# Recognising a charged surface on an enoyl-CoA hydratase/isomerase family protein

A surface crowded with carboxylates and arginines is well solvated, and a binder must compensate for the water it displaces. Such a site, on an enoyl-CoA hydratase/isomerase family protein from a Pseudomonadales bacterium, was the target of this antibody Fv. All structures were predicted, and binding outcomes were computed from them rather than measured.

Target sequence: MPSRRRTGCRVSRPSGGPPTRPPVVAALERYAINGGAALALAADLLVAGETAFLQVGEVKQGMAAPYNMAWLRLRHSESTAAQLTLTGRRFPGSELTSLGIAYEAVSDDHVVTAARELVEELAAYPDGALARLKTLLRAYHDIPAADWFDRATRHPGPRVKPRAVV

Starting design: VH: EVQLVQSGPELKKPGASVKVSCKASGYTFTKDNVNWVRQAPGQGLEWMGWIFPRTAETTYADDFKGRFVFSLDTSVSTAYLQISSLKAEDTAVYYCERLTVDSNWGQGTLVTVSS VL: DIQVTQSPSSLSASVGDRVTITCITSTDIEERLNWYQQKPGKVPKLLISGASTLQPGVPSRFSGSGSGTDFTLTISSLQPEDVATYYCLQYYSSVKTFGQGTKVEIK

Predicted complex (target, then binder):
């Protein structure tokens, strides 16, 4: 079931779905800014309020937004990612649908309702179908998603422990 | 072009009922609330409530719980306001309105209740 | 329900004057406040959404500011065509609330 966190953005997944790869639906009711925007951008499907907004505004503070950039480039064109990250401006739900970031924009009063209906619809599909589709959505990337995030964060990550068994 | 077109003025006696229509065009009717707003002669705007065309969910302001009923016909993209047991103090202009960044108002429907 | 107190209820000013209208809400509504203009005999018109976003076609002398509980509509240089009643509306909650209105007249 959906739960609300301090960012004004809720994340939920279909109940009863496969435990490893259920679709993630986010409800952007009010706003998601900077680090909080990552929750909205990480969702497989985003439902946004028409006046709710998303802002990747780290550029205004002289900072990079590596996690937001990784999500944007994993799922969207470089042009779309540039619009959010280089401008640092607010994008309301109506513009997010035009950019392909939001699946749907509805009246702000009904974002949770629309997201819940979507989750219930997805949960009604045959077991395993959505997980297989989600796997295919990832299958044609040039590099694995984890490597993508490592590149975006420029993290000099911890030493990876060797594994003798696959 | 987004338009909200309301039915014409009504003259009613106390105790009667009236049904005001609001036909929407130029946008996806099921995406936005239809709000109803009352303005009595010489008075300010009063928000009455909304109806959500996708689910038919309603919310009413406290002063409008009871005799005021919102309804829909989504096949013709039309919202309705029904007022039962009309009183003289129900005399007002009734607006439908799409509360979005692009705000659109109907032209208003004058309902006059007099003996 | 969120209460909205709009002041003043009326004002009279000269052409060219700076006019300020305020709305104070009973709880924090973030920036979810609209300003409307209603000229005599006309339907209301949205001027400003989200506390500060000027609508297309609205003259730049209109501006909005504030967040939280205190909001202001400013007309930097009052013009004769600005004679109207101005309303704020909070849309933070499912139950929306108009301010009482401010009637603006020219001296």
């Amino acid at each position: 079931m959906p739960s609300r966190r301090r960012t004004g953005c809720r994340v939920s997944r279909p109940s009863g779905g496969p435990p490893t790869r259920p679709p993630v639906v986010a409800a952007l009711e009010r706003y998601a800014i900077n680090g909080g925007a990552a929750l909205a951008l990480a969702a497989d499907l985003l439902v946004a309020g028409e006046t709710a907004f998303l802002q990747v505004g780290e550029v205004k503070q002289g900072m990079a937004a590596p996690y937001n950039m990784a999500w944007l480039r994993l799922r969207h064109s470089e042009s779309t990612a540039a619009q959010l990250t280089l401008t640092g401006r607010r994008f309301p739900g109506s513009e997010l649908t035009s950019l392909g970031i939001a699946y749907e924009a509805v009246s702000d009063d009904h974002v949770v309702t629309a997201a819940r209906e979507l989750v219930e619809e997805l949960a009604a599909y045959p077991d395993g179908a959505l997980a297989r589709l989600k796997t295919l959505l990832r299958a044609y990337h040039d590099i694995p998603a984890a490597d993508w995030f490592d590149r975006a964060t420029r993290h000099p990550g911890p030493r990876v422990k060797p594994r003798a068994v696959v | 072009e987004v338009q909200l077109v309301q039915s014409g003025p009504e003259l009613k006696k106390p105790g009667a009922s009236v049904k005001v229509s609001c036909k929407a065009s130029g946008y996806t009717f099921t995406k936005d609330n239809v709000n109803w707003v009352r303005q009595a002669p010489g008075q300010g705007l009063e928000w009455m409530g909304w109806i959500f065309p996708r689910t038919a969910e309603t919310t009413y302001a406290d002063d409008f719980k009871g005799r005021f009923v919102f309804s829909l016909d989504t096949s013709v993209s039309t919202a309705y306001l029904q007022i039962s047991s009309l009183k003289a103090e129900d005399t007002a202009v009734y607006y439908c309105e799409r509360l979005t960044v692009d705000s659109n108002w109907g032209q208003g429907t004058l309902v006059t209740v007099s003996s | 329900d969120i209460q909205v107190t709009q002041s003043p209820s009326s004002l009279s000013a000269s052409v060219g004057d700076r006019v300020t209208i305020t709305c104070i809400t009973s709880t924090d509504i973030e920036e979810r406040l609209n300003w409307y203009q209603q000229k005599p005999g006309k339907v209301p018109k949205l001027l400003i959404s989200g506390a500060s976003t000027l609508q297309p076609g609205v003259p730049s002398r209109f501006s909005g500011s504030g967040s939280g509980t205190d909001f202001t509509l400013t007309i930097s240089s009052l013009q004769p065509e600005d004679v109207a009643t101005y309303y704020c509306l909070q849309y933070y909650s499912s139950v929306k609330t108009f301010g009482q209105g401010t009637k603006v007249e020219i001296k």

Numbering is sequential along each chain, and antibody residues are marked heavy or light.

## Round 1: heavy K31L + F52S + V101N

Heavy K31 shared a backbone hydrogen bond with target S107, while heavy F52 and V101 rested against target H110 and T51, respectively. Swapping all three brought a large predicted loss. The variant could not be placed reliably, and no single swap could be blamed.

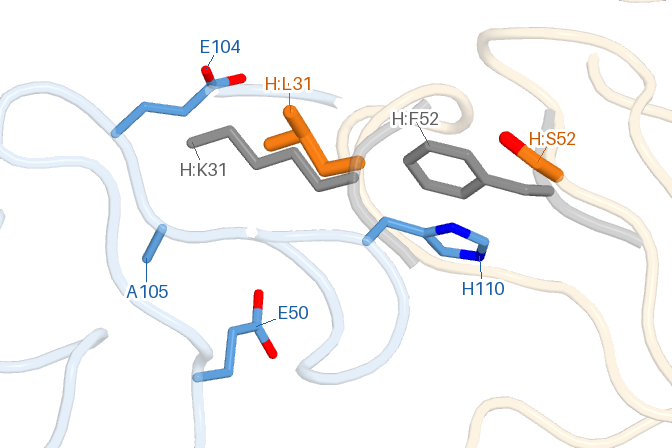
Heavy K31L and F52S overlaid on the earlier pose, with old side chains gray, new ones orange, and target E50, E104, A105 and H110 blue. In every panel, a dashed line is a polar contact in that particular model; the discussion ignores those that don't recur across predictions.

## Round 2: light R32L

Light R32, in CDR-L1, hydrogen-bonded to target T51 and the backbone of target E29 and R30, and formed a salt bridge with target D108. Leucine was predicted to be very harmful. No dependable pose remained, suggesting that these polar bonds outweighed the repulsion between light R32 and target R30.

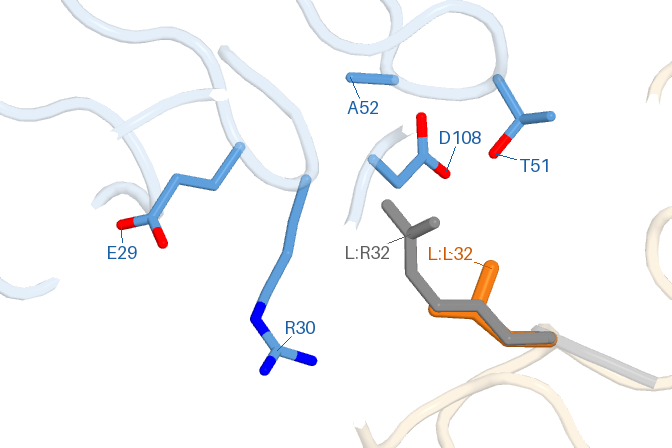
Light R32L overlaid on the earlier pose, near target E29, R30, T51 and D108.

## Round 3: heavy F52L + light S93P + light S94I

Heavy F52 lay against target H110, and both CDR-L3 serines grazed target D109. The modelled interface deteriorated sharply, leaving the pose uncertain. Losing the aromatic ring or constraining the loop with proline may have contributed.

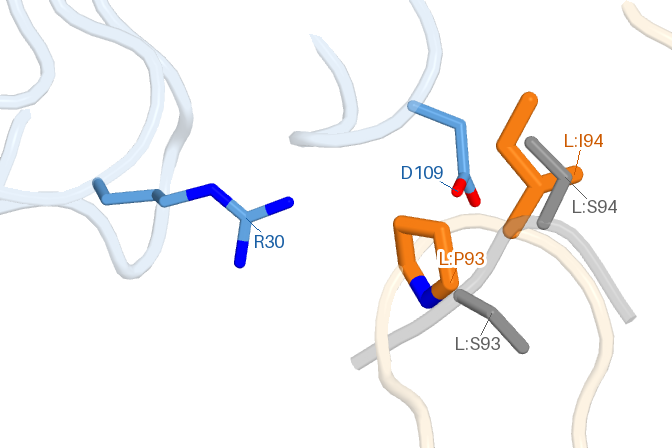
Light S93P and S94I overlaid on the earlier pose, near target R30 and D109.

## Round 4: heavy W50Y + light Y92E + light S94D

Heavy W50 covered target D109 and H110, light Y92 packed and hydrogen-bonded with target R30, and light S94 brushed target D109. A large predicted loss followed, with no credible docking. Smaller side chains and a new carboxylate near target D109 were both plausible causes.

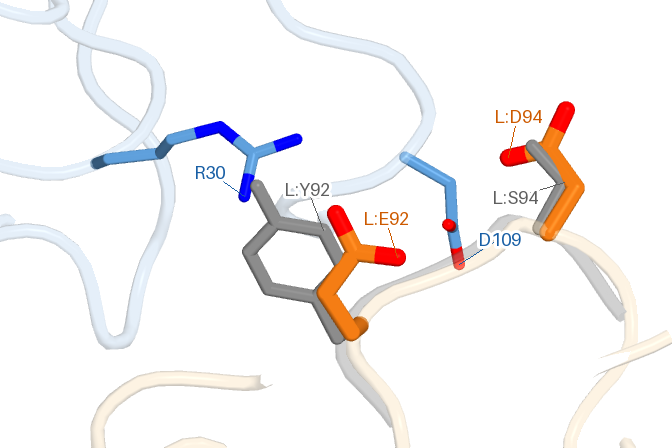
Light Y92E and S94D overlaid on the earlier pose, near target R30 and D109.

## Round 5: light Y92R + S93D + K96R

Light Y92 engaged target R30, while target D109 met light S93 faintly and light K96 through a salt bridge. The combination was predicted to be severely harmful. Its pose was unresolved, possibly because like charges would face both target residues. The starting Fv remained the best design so far.

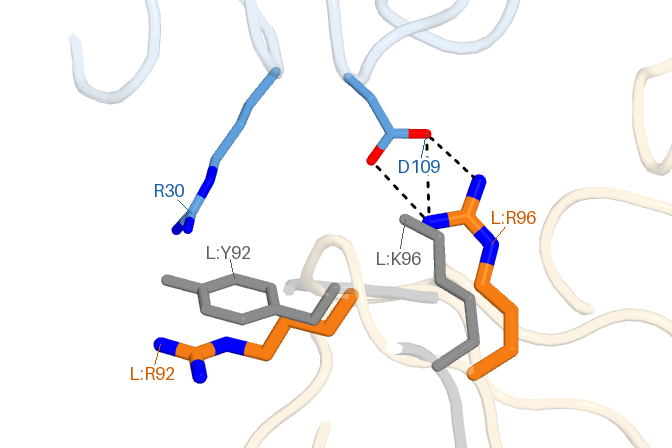
Light Y92R and K96R with target R30 and D109.

## Round 6: heavy D32F

Heavy D32, in CDR-H1, held its negative charge close to target E50. With phenylalanine the modelled interface improved, and the swap was kept.

The ring lay against target E50 and V106, probably replacing repulsion with useful packing. Nearby, heavy K31 gained contact with target E104 and V106, and heavy N33 now bonded to target S107 through backbone. Light R32 lost its bond to target E29.

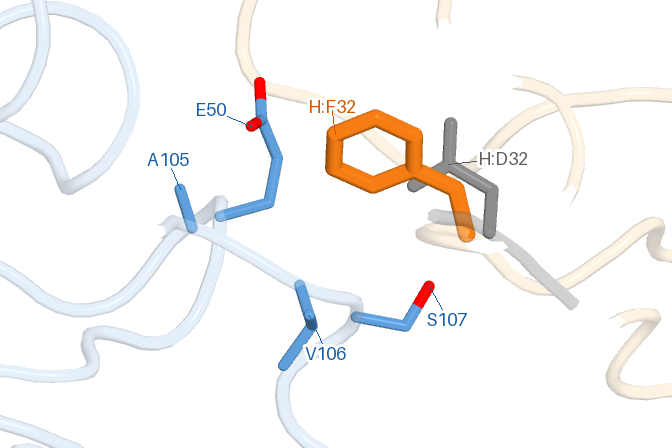
Heavy D32F with target E50, A105, V106 and S107.

## Round 7: light K96N

Light K96, in CDR-L3, paired with target D109. Asparagine was predicted to be harmful, so lysine stayed. The shorter, neutral side chain made no lasting target contact, implying that the salt bridge was worth having.

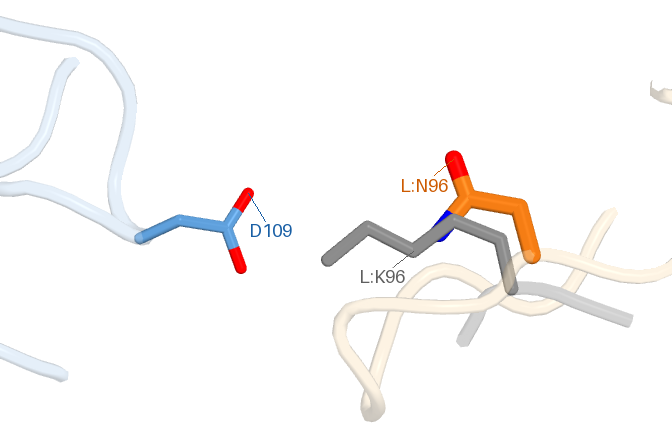
Light K96N with target D109.

## Round 8: heavy F52Y

Heavy F52, in CDR-H2, leaned on target H110. Tyrosine was predicted to be harmless but offered no advantage and was not adopted. Its ring kept the same contact, so the hydroxyl apparently mattered little. Target E104 exchanged its salt bridge with heavy R54 for one with heavy K31.

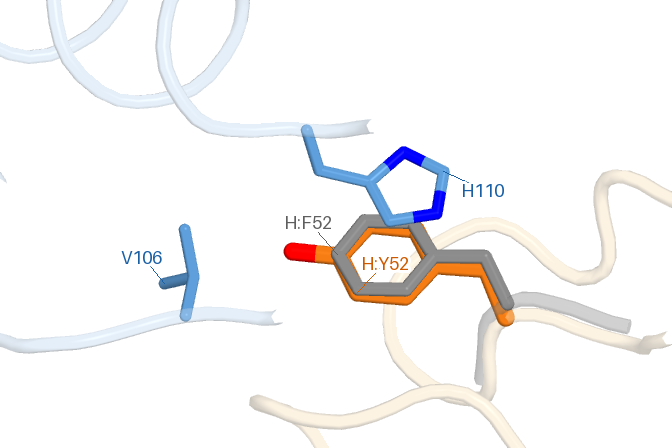
Heavy F52Y with target V106 and H110.

## Round 9: heavy K31N

Heavy K31 now touched target E104 and V106, besides its backbone bond to target S107. Asparagine gave a predicted gain and joined heavy F32 in the best design so far.

It preserved the contacts with target V106 and S107 and added a hydrogen bond to the backbone of target A105. A short amide probably suited this strand better than a long, flexible cation. Elsewhere, heavy R98 gained a salt bridge with target E50, while heavy R54 lost one with target E117.

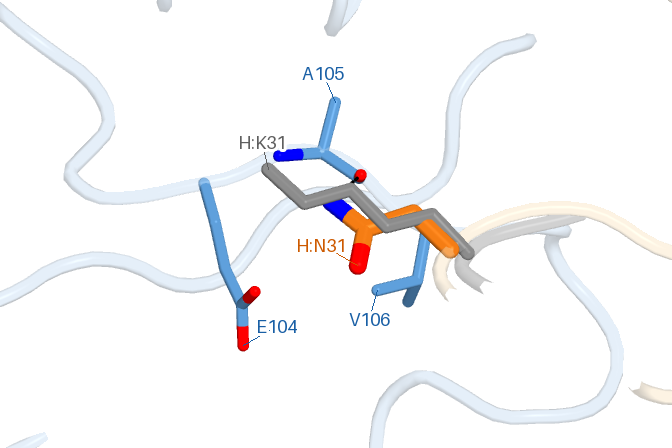
Heavy K31N with target E104, A105 and V106.

## Round 10: heavy N33Y

Heavy N33, in CDR-H1, hydrogen-bonded to target S107, D109 and H110. Tyrosine produced a large predicted loss and was discarded. No trustworthy pose emerged, perhaps because the bulky ring could not fit where the amide had nestled against this loop.

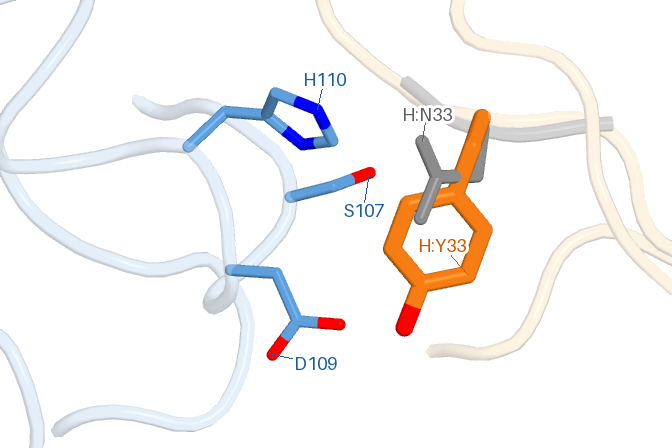
Heavy N33Y with target S107, D109 and H110.

## Round 11: light Y92H

By this stage light Y92, in CDR-L3, only skimmed target R30. Histidine left the modelled interface about as good as before and was not retained. It hydrogen-bonded to that arginine, and heavy V101 reached target P92, but the contacts did not explain why no gain followed.

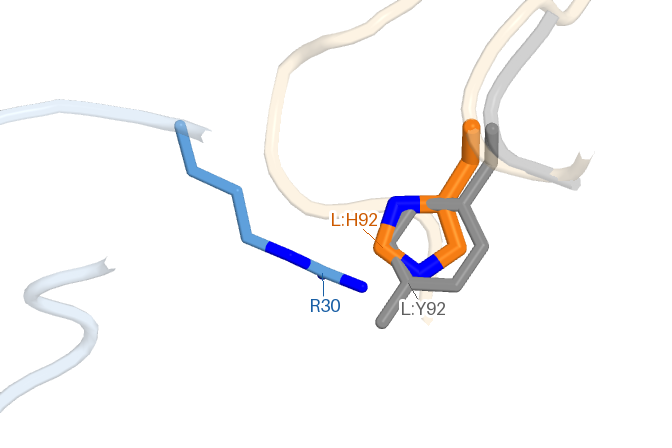
Light Y92H with target R30.

## Round 12: heavy L99G + heavy V101L + light E31D

In CDR-H3, heavy L99 scarcely reached target E50 and heavy V101 rested on target T51. In CDR-L1, light E31 paired with target R90. Together the swaps were predicted to be helpful, and all were carried forward.

Heavy L101 spanned target T51 and P92, light D31 kept the salt bridge, and heavy G99 stayed at the margin. Heavy T100 shifted its packing from target E50 to T51 and gained a backbone hydrogen bond with the former. Heavy R54 regained target E117, while light E30 lost a salt bridge with target R30. Leucine's reach and glycine's flexibility may both have helped, but no swap was tested alone.

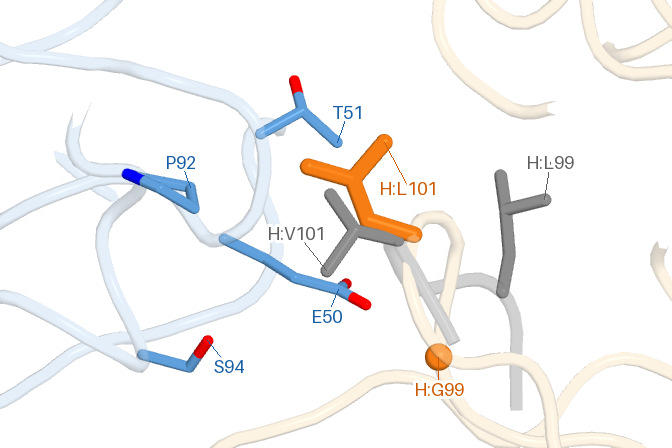
Heavy V101L and L99G with target E50, T51, P92 and S94.

## Round 13: heavy R54W + heavy L101Q + light R32K

Heavy R54, in CDR-H2, formed salt bridges with target E104 and E117. Heavy L101 covered target T51 and P92, and light R32 hydrogen-bonded to target R30 and T51. The modelled interface deteriorated greatly, and the swaps were dropped.

In a shifted pose, heavy W54 lay across target E104, V106, A114 and E117, hydrogen-bonding to the last. Heavy Q101 retained only target T51, and light K32 hardly reached its partners. Heavy N33 lost its bond to target D109, and light Y92 its packing against target R30. The tryptophan's broad contact apparently could not repay these losses and the missing salt bridges.

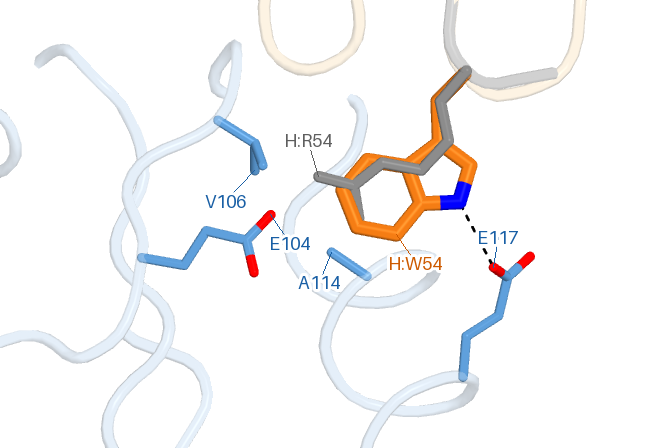
Heavy R54W with target E104, V106, A114 and E117.

## Round 14: light V95P

Light V95, in CDR-L3, had no persistent target contact. Proline was predicted to be harmless but was not kept. It too stayed clear of the target, which probably explained the tolerance, although light R32 gained a bond to the backbone of target T51.

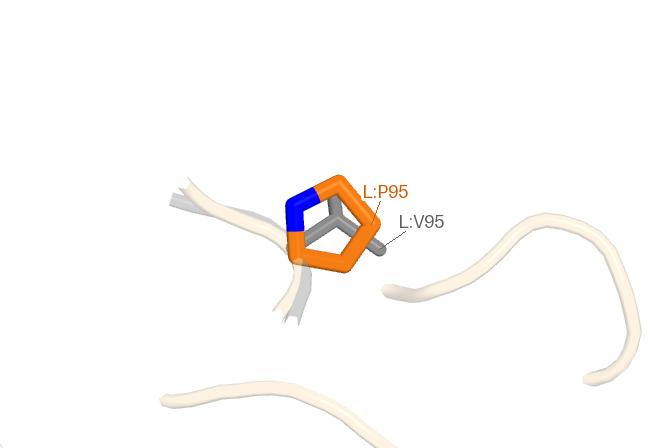
Light V95P, with no target residue close enough to draw.

## The resulting design

The best design overall came from round 12 and represented a large predicted gain over the start. It carried heavy K31N + D32F + L99G + V101L and light E31D.

Final design: VH: EVQLVQSGPELKKPGASVKVSCKASGYTFTNFNVNWVRQAPGQGLEWMGWIFPRTAETTYADDFKGRFVFSLDTSVSTAYLQISSLKAEDTAVYYCERGTLDSNWGQGTLVTVSS VL: DIQVTQSPSSLSASVGDRVTITCITSTDIEDRLNWYQQKPGKVPKLLISGASTLQPGVPSRFSGSGSGTDFTLTISSLQPEDVATYYCLQYYSSVKTFGQGTKVEIK

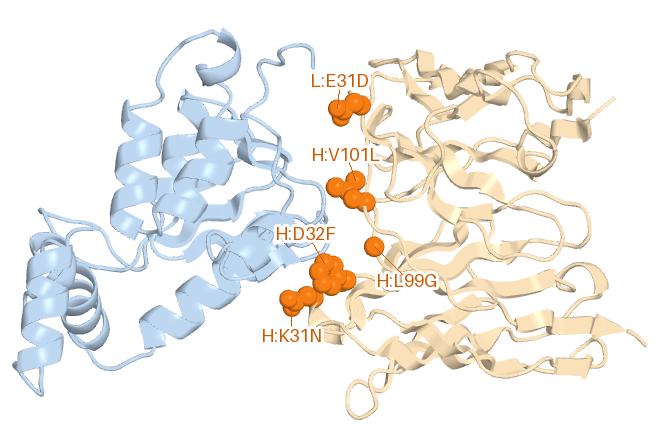
The final complex, with the target pale blue, the binder pale orange and changed side chains as orange spheres.

## What this target wants from a binder

The predictions favored small amides at heavy 31 and 33, bonding along target A105 to H110. Between them, they preferred phenylalanine to a carboxylate beside target E50. Aromatic rings at heavy 50 and 52 covered target H110, with phenylalanine or tyrosine serving at 52. Leucine at heavy 101, favored as part of a combination, covered target T51 and P92.

Around this packing, the favored models paired heavy R54 with target E104 and E117, light K96 with target D109, and an acid at light 31 with target R90. Near target R30, they kept a hydrogen-bonding arginine at light 32 and accepted tyrosine or histidine at light 92.

The clearest swaps to avoid, by prediction, were those that removed established polar bonds: a bulky ring at heavy 33, an apolar residue at light 32, or a short neutral one at light 96.